# Tuning a Nanobody Against a DUF3024 Protein

The target is a DUF3024 domain-containing protein from Amycolatopsis, and the binder is a nanobody (VHH).

Target sequence: MAIPELALRQIERWCAQRVPEHLRDRLRVECRVRDGVVTIVELRTDDDSEQGIAQLRFDEFGIWSMLRSDGRGGWLADPDAPVASTPPPLLSEI

Starting nanobody: QVQLVESGGGLVQVGGSLRLSCVVSGSIGSLNTIGWYRQAPGKRREMVADILSSGSIFYAGSVKGRFTISRDNAKKTSYLQMNNVKPEDTGVYYCRLNSDDDYWGQGTQVTVSS

Folding the sequences together gives this model.
Amino acid sequence: MAIPELALRQIERWCAQRVPEHLRDRLRVECRVRDGVVTIVELRTDDDSEQGIAQLRFDEFGIWSMLRSDGRGGWLADPDAPVASTPPPLLSEI
Amino acid sequence: QVQLVESGGGLVQVGGSLRLSCVVSGSIGSLNTIGWYRQAPGKRREMVADILSSGSIFYAGSVKGRFTISRDNAKKTSYLQMNNVKPEDTGVYYCRLNSDDDYWGQGTQVTVSS
Repeated sequence: MAIPELALRQIERWCAQRVPEHLRDRLRVECRVRDGVVTIVELRTDDDSEQGIAQLRFDEFGIWSMLRSDGRGGWLADPDAPVASTPPPLLSEI
Repeated sequence: QVQLVESGGGLVQVGGSLRLSCVVSGSIGSLNTIGWYRQAPGKRREMVADILSSGSIFYAGSVKGRFTISRDNAKKTSYLQMNNVKPEDTGVYYCRLNSDDDYWGQGTQVTVSS
């Protein structure tokens, strides 16, 4: 099932709000979409290094779930993280 | 309801050291930035240091190498270690939390005496 346009805009807005204005030329939080997966990363623009933050996954039943970065380029399930039909409940838990 | 409370300000001699603390009460959010800012009389408030919950750190050029910002996410606290202080470091130091919204503390006075 394709990611709804409104949901993607909610995630993009959340990502745009993570970095204080004075740091935006040095640091970005990006959302990268592939199929039903939105990968959220923090990118330092001075050395192009990046750090994974979370993945939001939209399944065939219209349910969002979340994985967290393990700090080593991998992803871990969080059994306490919510599942929801829209992104905001997950975004508030990242 | 999010509140920030700074502490640790006071009088310090040139070349001395001082440690400021900022305690956040309430929900801090998961991906956020804590910053320290200062304002001297007659000047604009200026950024001193920022630390993200991810661990990324940024300093103003005027304090780099002399000040160290850190945070303890479990205690919801940020620290600003001020070493080798100069008269131009005098001012009110504010803690800022940037998450979904912006929050500011009340400020703590630092006075560097010669």

Residues are numbered sequentially along each chain, without an antibody numbering scheme. Every structure here is a computed model, and every outcome is a prediction rather than a measurement.

The site on the target combines helical residues (W14, Q17, R18, H22, L23), strand residues (L27, V29, E42, R44, I53) and loop residues (P20, R26, I94). The nanobody's CDR1 lies near the target's W14, R18 and I94, its CDR2 stretches from H22 to E42, and its CDR3 meets R18 and P20. Each variant is built on the running best, initially the starting nanobody, and compared with it.

## S99F

With S99F, the binder is predicted to bind the target less tightly. In CDR3, S99 only grazes the target's Q17 and R18. F99 makes a backbone hydrogen bond to R18, and the binder's S54 gains a backbone hydrogen bond to the target's Q51. These gains do not explain the decline, although the new ring finds no surface to settle against. The serine stays.

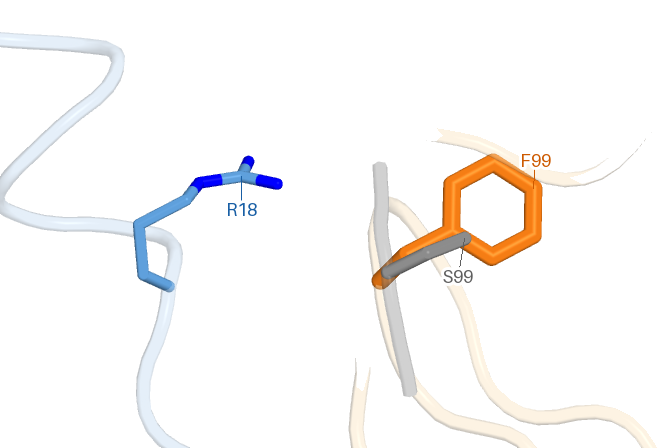
S99F beside the target's R18, with the old side chain in gray, the new one in orange and target residues in blue. Only one of the repeated predictions is pictured each time, with dashes for its possible hydrogen bonds; the discussion ignores those that don't recur across predictions.

## S30V

When S30V is modeled, the complex fares far worse. S30, in CDR1, rests against the target's I94, which might seem a natural partner for valine. However, the variant yields no reliable binding pose, so its contacts cannot be interpreted and the cause remains uncertain. The mutation is dropped.

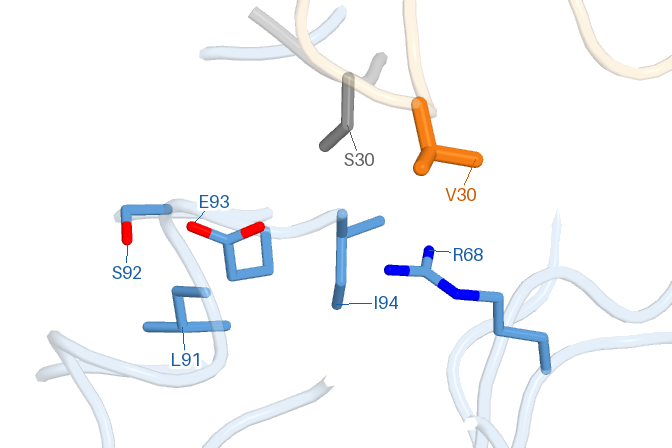
S30V with the target's R68 and L91 through I94.

## L31Y

L31Y makes the modeled binder stickier toward the target. In CDR1, L31 nestles against the target's W14, R18 and V29. Tyrosine keeps those partners, extends to E42 and I53, and forms a hydrogen bond with E42. The binder's D50 also sits more snugly against the target's H22.

Tyrosine seems suited to this mixed patch because its ring can cover nonpolar surface while its hydroxyl reaches a carboxylate. This variant becomes the running best.

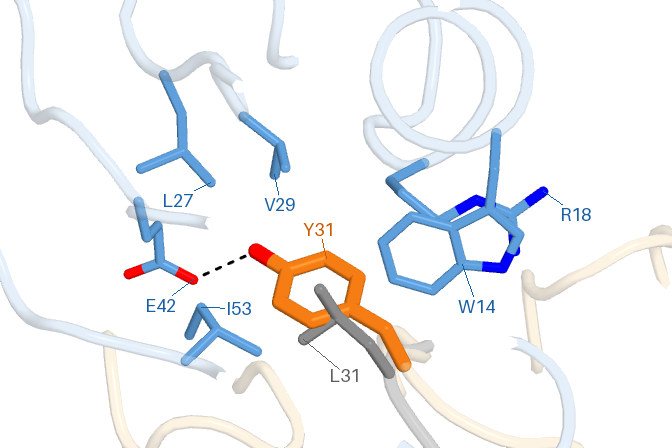
L31Y among the target's W14, R18, V29, E42 and I53.

## Y31W

Y31W is predicted to be strongly unfavorable for binding. Tryptophan still touches the target's W14, R18 and I53, but loses V29 and all contact with E42. Next door, the binder's S30 loses a hydrogen bond to the backbone of the target's L91. The broader ring, with no hydroxyl at its tip, probably cannot match tyrosine's fit. Y31 is kept.

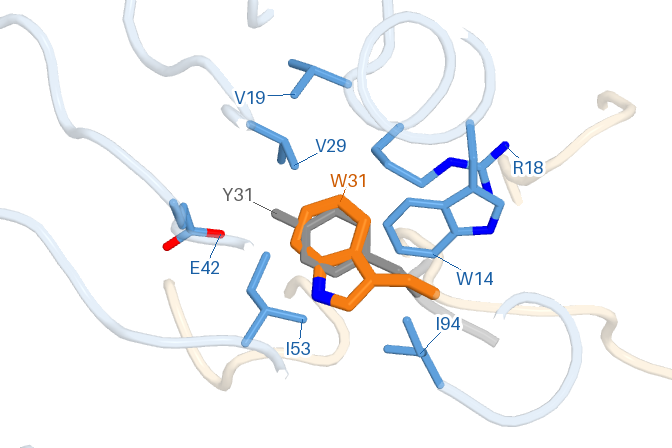
Y31W with the target's W14, R18, V29, E42 and I53.

## T33I and S54E

With T33I and S54E together, the binder is expected to hold the target far less tightly. In CDR1, I33 leans on the target's P20 just as T33 does. In CDR2, S54 hydrogen-bonds to the target's E42, whereas E54 brings a negative charge close to that glutamate. The binder's S30 also shifts from the target's L91 and S92 toward R68.

Repulsion between the glutamates is the likeliest cause, but neither mutation is tested alone, so I33 may contribute. Both are discarded.

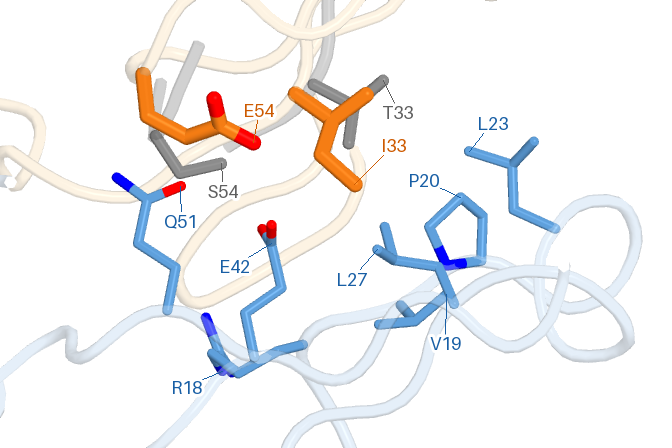
T33I and S54E with the target's P20, E42 and their neighbors.

## S54T

When S54T is modeled, the stability of the complex is essentially unchanged. Threonine preserves the hydrogen bond to the target's E42 and adds some packing against it. In CDR1, S30 trades its contacts with the target's L91, S92 and I94 for a hydrogen bond to R68, while Y31 picks up I94. A small hydroxyl side chain appears adequate at position 54, with or without the methyl group. The running best does not change.

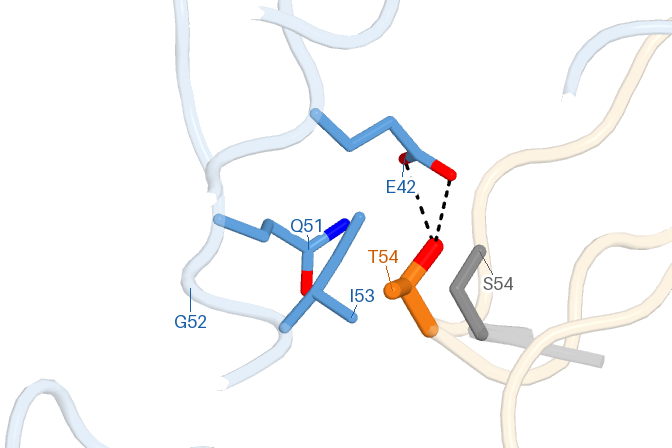
S54T near the target's E42, Q51 and I53.

## S54T and S56Q

Together, S54T and S56Q give the binder a firmer predicted grip on the target. T54 and CDR1 behave as in the previous variant. Further along CDR2, S56 hydrogen-bonds to the target's E42 and Q51. The longer Q56 gives up those bonds, lies against L27 and R44, and hydrogen-bonds to R44.

Because S54T alone is neutral, the gain probably comes from glutamine, whose methylene groups can pack while its amide accepts a bond from arginine. Both mutations enter the running best.

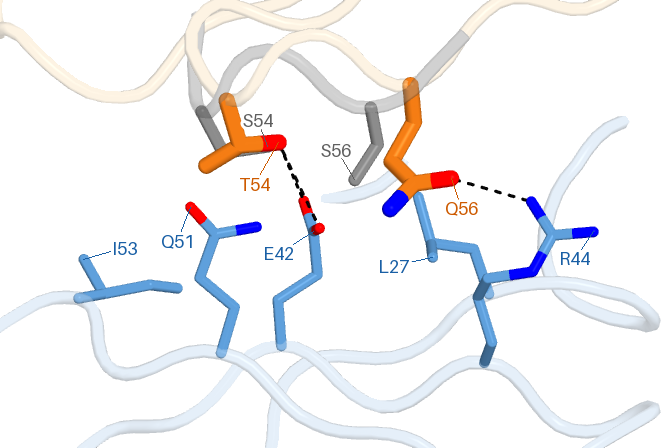
S54T and S56Q with the target's L27, E42, R44 and Q51.

## N98H

N98H is predicted to favor binding. In CDR3, N98 simply rests against the target's P20. Histidine maintains that contact and adds a hydrogen bond to the backbone of the target's Q17. Its flat ring plausibly suits the proline while placing a polar nitrogen within reach of the main chain. H98 is carried into the new running best.

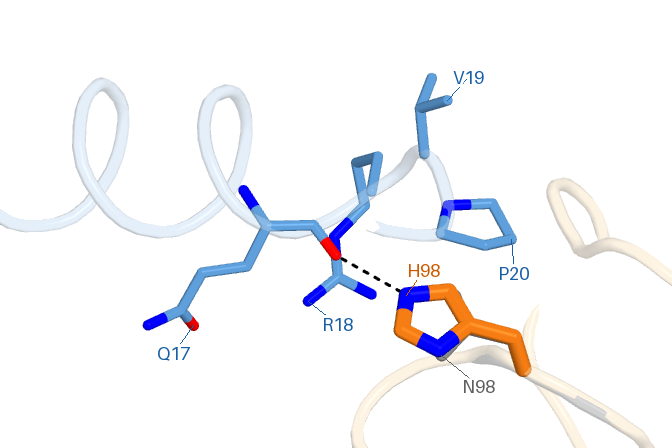
N98H beside the target's Q17 through P20.

## H98M

With H98M, the binder's predicted hold on the target weakens. Methionine still meets the target's P20 but loses the bond to the Q17 backbone. The binder's neighboring S99 also loses its backbone hydrogen bond to the target's R18, although T54 gains one to Q51. Nonpolar contact alone seems a poor substitute for histidine's polar anchor, and H98 remains.

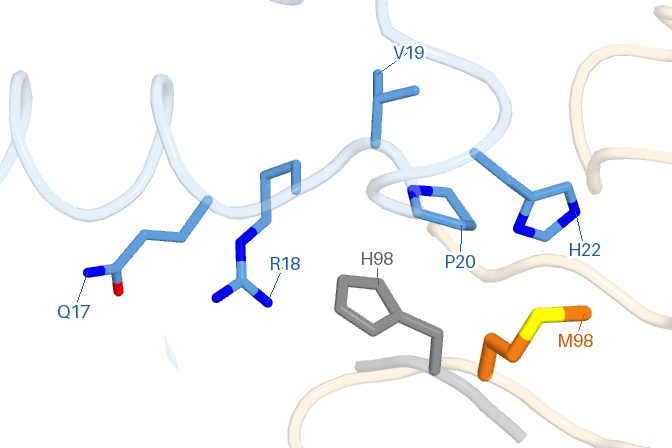
H98M with the target's Q17, R18, P20 and H22.

## Y31L and Q56S

When Y31L and Q56S are modeled together, the complex is destabilized. Both restore starting residues. L31 touches the target's W14, R18 and I53 and makes a backbone hydrogen bond to R18, but lacks tyrosine's contacts with V29, E42 and I94. S56 bonds to E42 again, leaving L27 and R44.

The loss agrees with the earlier gains at these positions, though it cannot be divided between them. Neither reversion is kept.

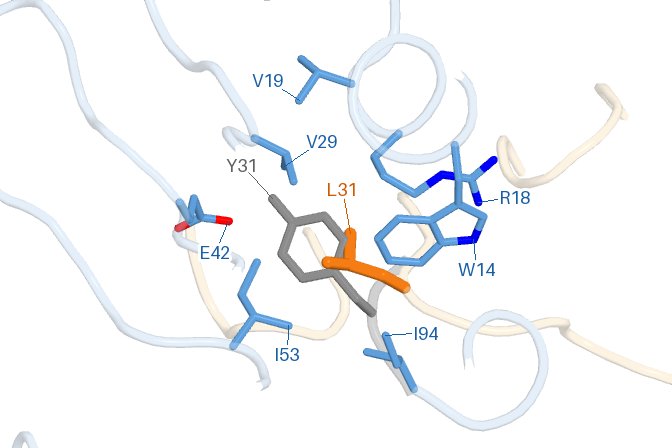
Y31L, from the variant that also carries Q56S, with the target's W14, R18, V29, E42, I53 and I94.

## L52M

L52M leaves the modeled binder about as sticky as before. In CDR2, leucine and methionine both lie against the target's L27, although the binder's Q56 loses its own contact with L27 in this variant. Methionine's flexible nonpolar chain can apparently do leucine's job without improving on it, so L52 stays.

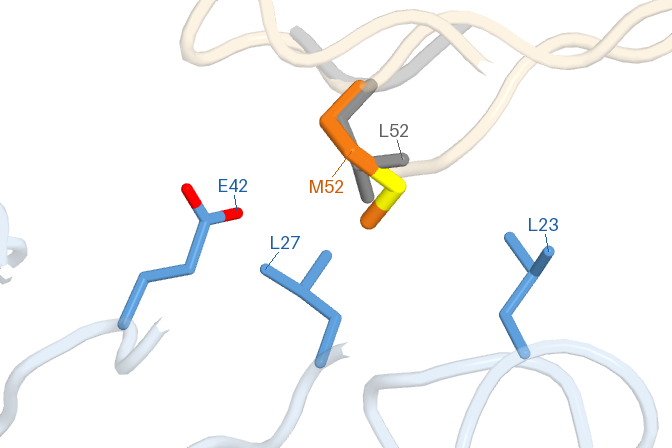
L52M near the target's L23, L27 and E42.

## Y31R

Y31R is computed to be highly unfavorable for binding. Arginine forms a salt bridge with the target's E42, touches W14, R18 and I53, and makes a backbone hydrogen bond to R18. However, it loses V29 and I94, and the binder's T54 lets go of E42 while Q56 bonds there instead.

The salt bridge probably cannot repay the lost ring packing and the rearrangement around E42. A positive charge beside the target's R18 may add to the cost. Tyrosine is retained.

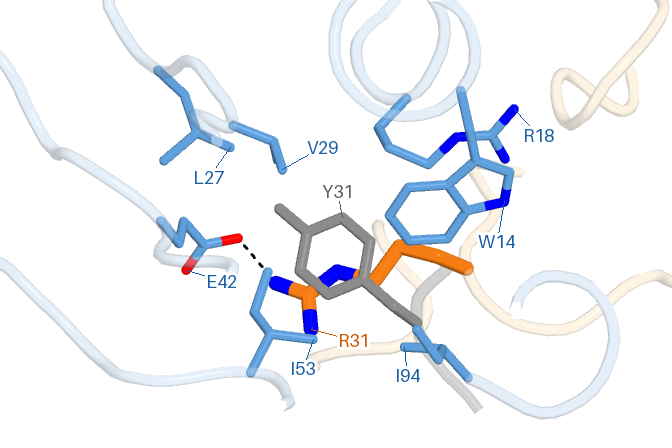
Y31R among the target's W14, R18, V29, E42, I53 and I94.

## D50T

With D50T, the binder is predicted to bind much less tightly. At the start of CDR2, D50 hydrogen-bonds to the target's H22 and touches L23. Threonine keeps only the L23 contact. The binder's Y37 now meets H22, while its Q56 slips off the target's L27. The carboxylate's bond to histidine is likely an important anchor that a shorter, neutral side chain cannot supply. D50 stays.

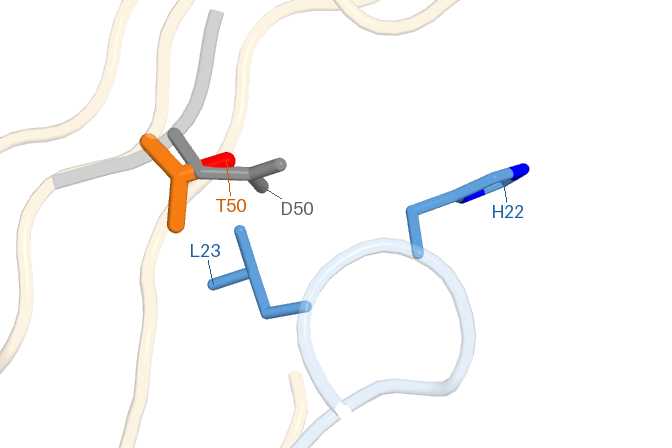
D50T next to the target's H22 and L23.

## F58N

When F58N is modeled, the complex is about as stable as before. F58, in CDR2, spreads across the target's L23, R26 and L27, whereas asparagine reaches only L23. Closer packing of the binder's D50 against the target's H22 may compensate, or the ring may contribute less than its contacts suggest. With no gain, F58 is kept.

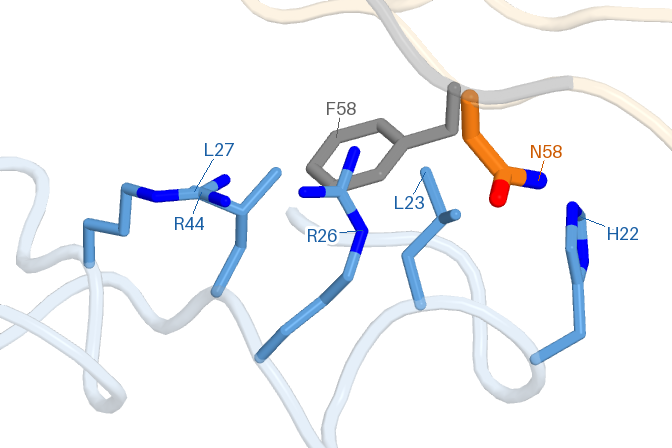
F58N with the target's H22, L23, R26, L27 and R44.

## H98I

H98I makes the binder far less sticky in the model. Like methionine, isoleucine retains the contact with the target's P20 but cannot offer a side-chain hydrogen bond to the Q17 backbone. The contacts do not show why the penalty is larger here, though branching close to the main chain may be awkward in this loop. Histidine remains.

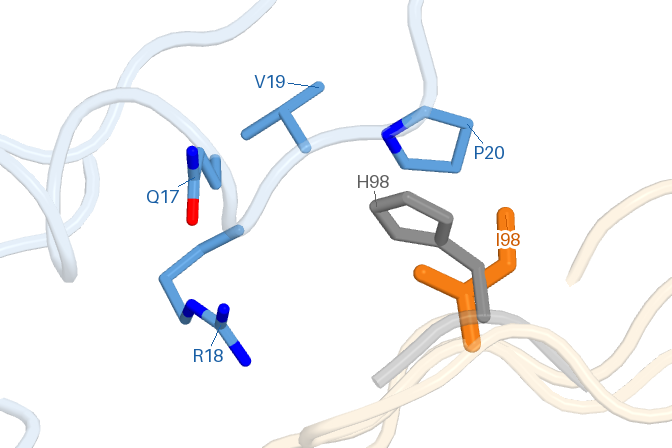
H98I beside the target's Q17 through P20.

## L52I

L52I is expected to be unfavorable for binding. Isoleucine touches the target's L27 just as leucine does, so the contacts leave the decline unexplained. Since methionine is tolerated, shape is a plausible cause: of these side chains, only isoleucine branches at the beta carbon. L52 is retained.

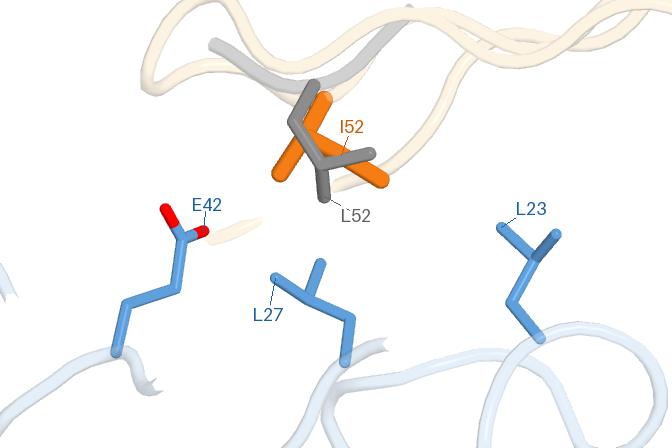
L52I near the target's L23, L27 and E42.

## The resulting design

The best design overall carries L31Y, S54T, S56Q and N98H. It is predicted to bind far better than the starting nanobody, and its interface is modeled with confidence.

Final nanobody: QVQLVESGGGLVQVGGSLRLSCVVSGSIGSYNTIGWYRQAPGKRREMVADILSTGQIFYAGSVKGRFTISRDNAKKTSYLQMNNVKPEDTGVYYCRLHSDDDYWGQGTQVTVSS

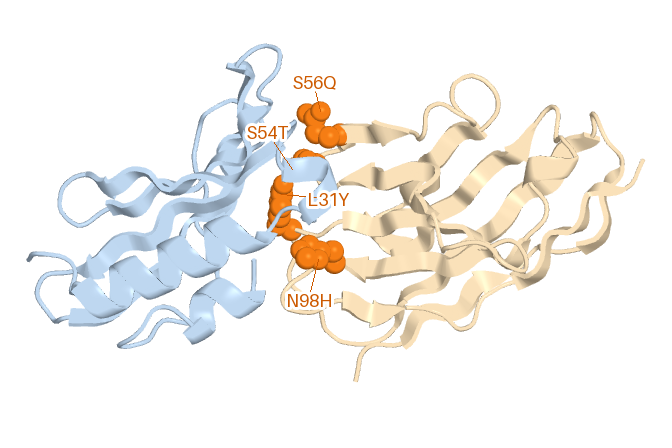
The whole final complex, with the target in pale blue, the binder in pale orange and the side chains that differ from the start as orange spheres.

## What this target wants from a binder

The predictions favor side chains that combine packing with a well-placed hydrogen bond. Tyrosine at binder position 31 covers the target's R18, V29, I53 and I94 while bonding to E42. Glutamine at 56 spans L27 and R44, and histidine at 98 links P20 with the Q17 backbone.

Around these, the models favor aspartate at binder position 50 for the target's H22, serine or threonine at 54 for E42, and leucine or methionine at 52 for L27. Serine is the safer choice at 30, where it bonds to the target's R68 and the E93 backbone in the final model, and also at 99. Position 58 accepts either phenylalanine or asparagine. The binder's D100 forms a salt bridge with the target's R18, but its importance is untested.

The predictions argue against tryptophan or arginine at 31, methionine or isoleucine at 98, threonine at 50, isoleucine at 52 and phenylalanine at 99. Less certainly, they also disfavor valine at 30 and a negative charge at 54, next to the target's E42.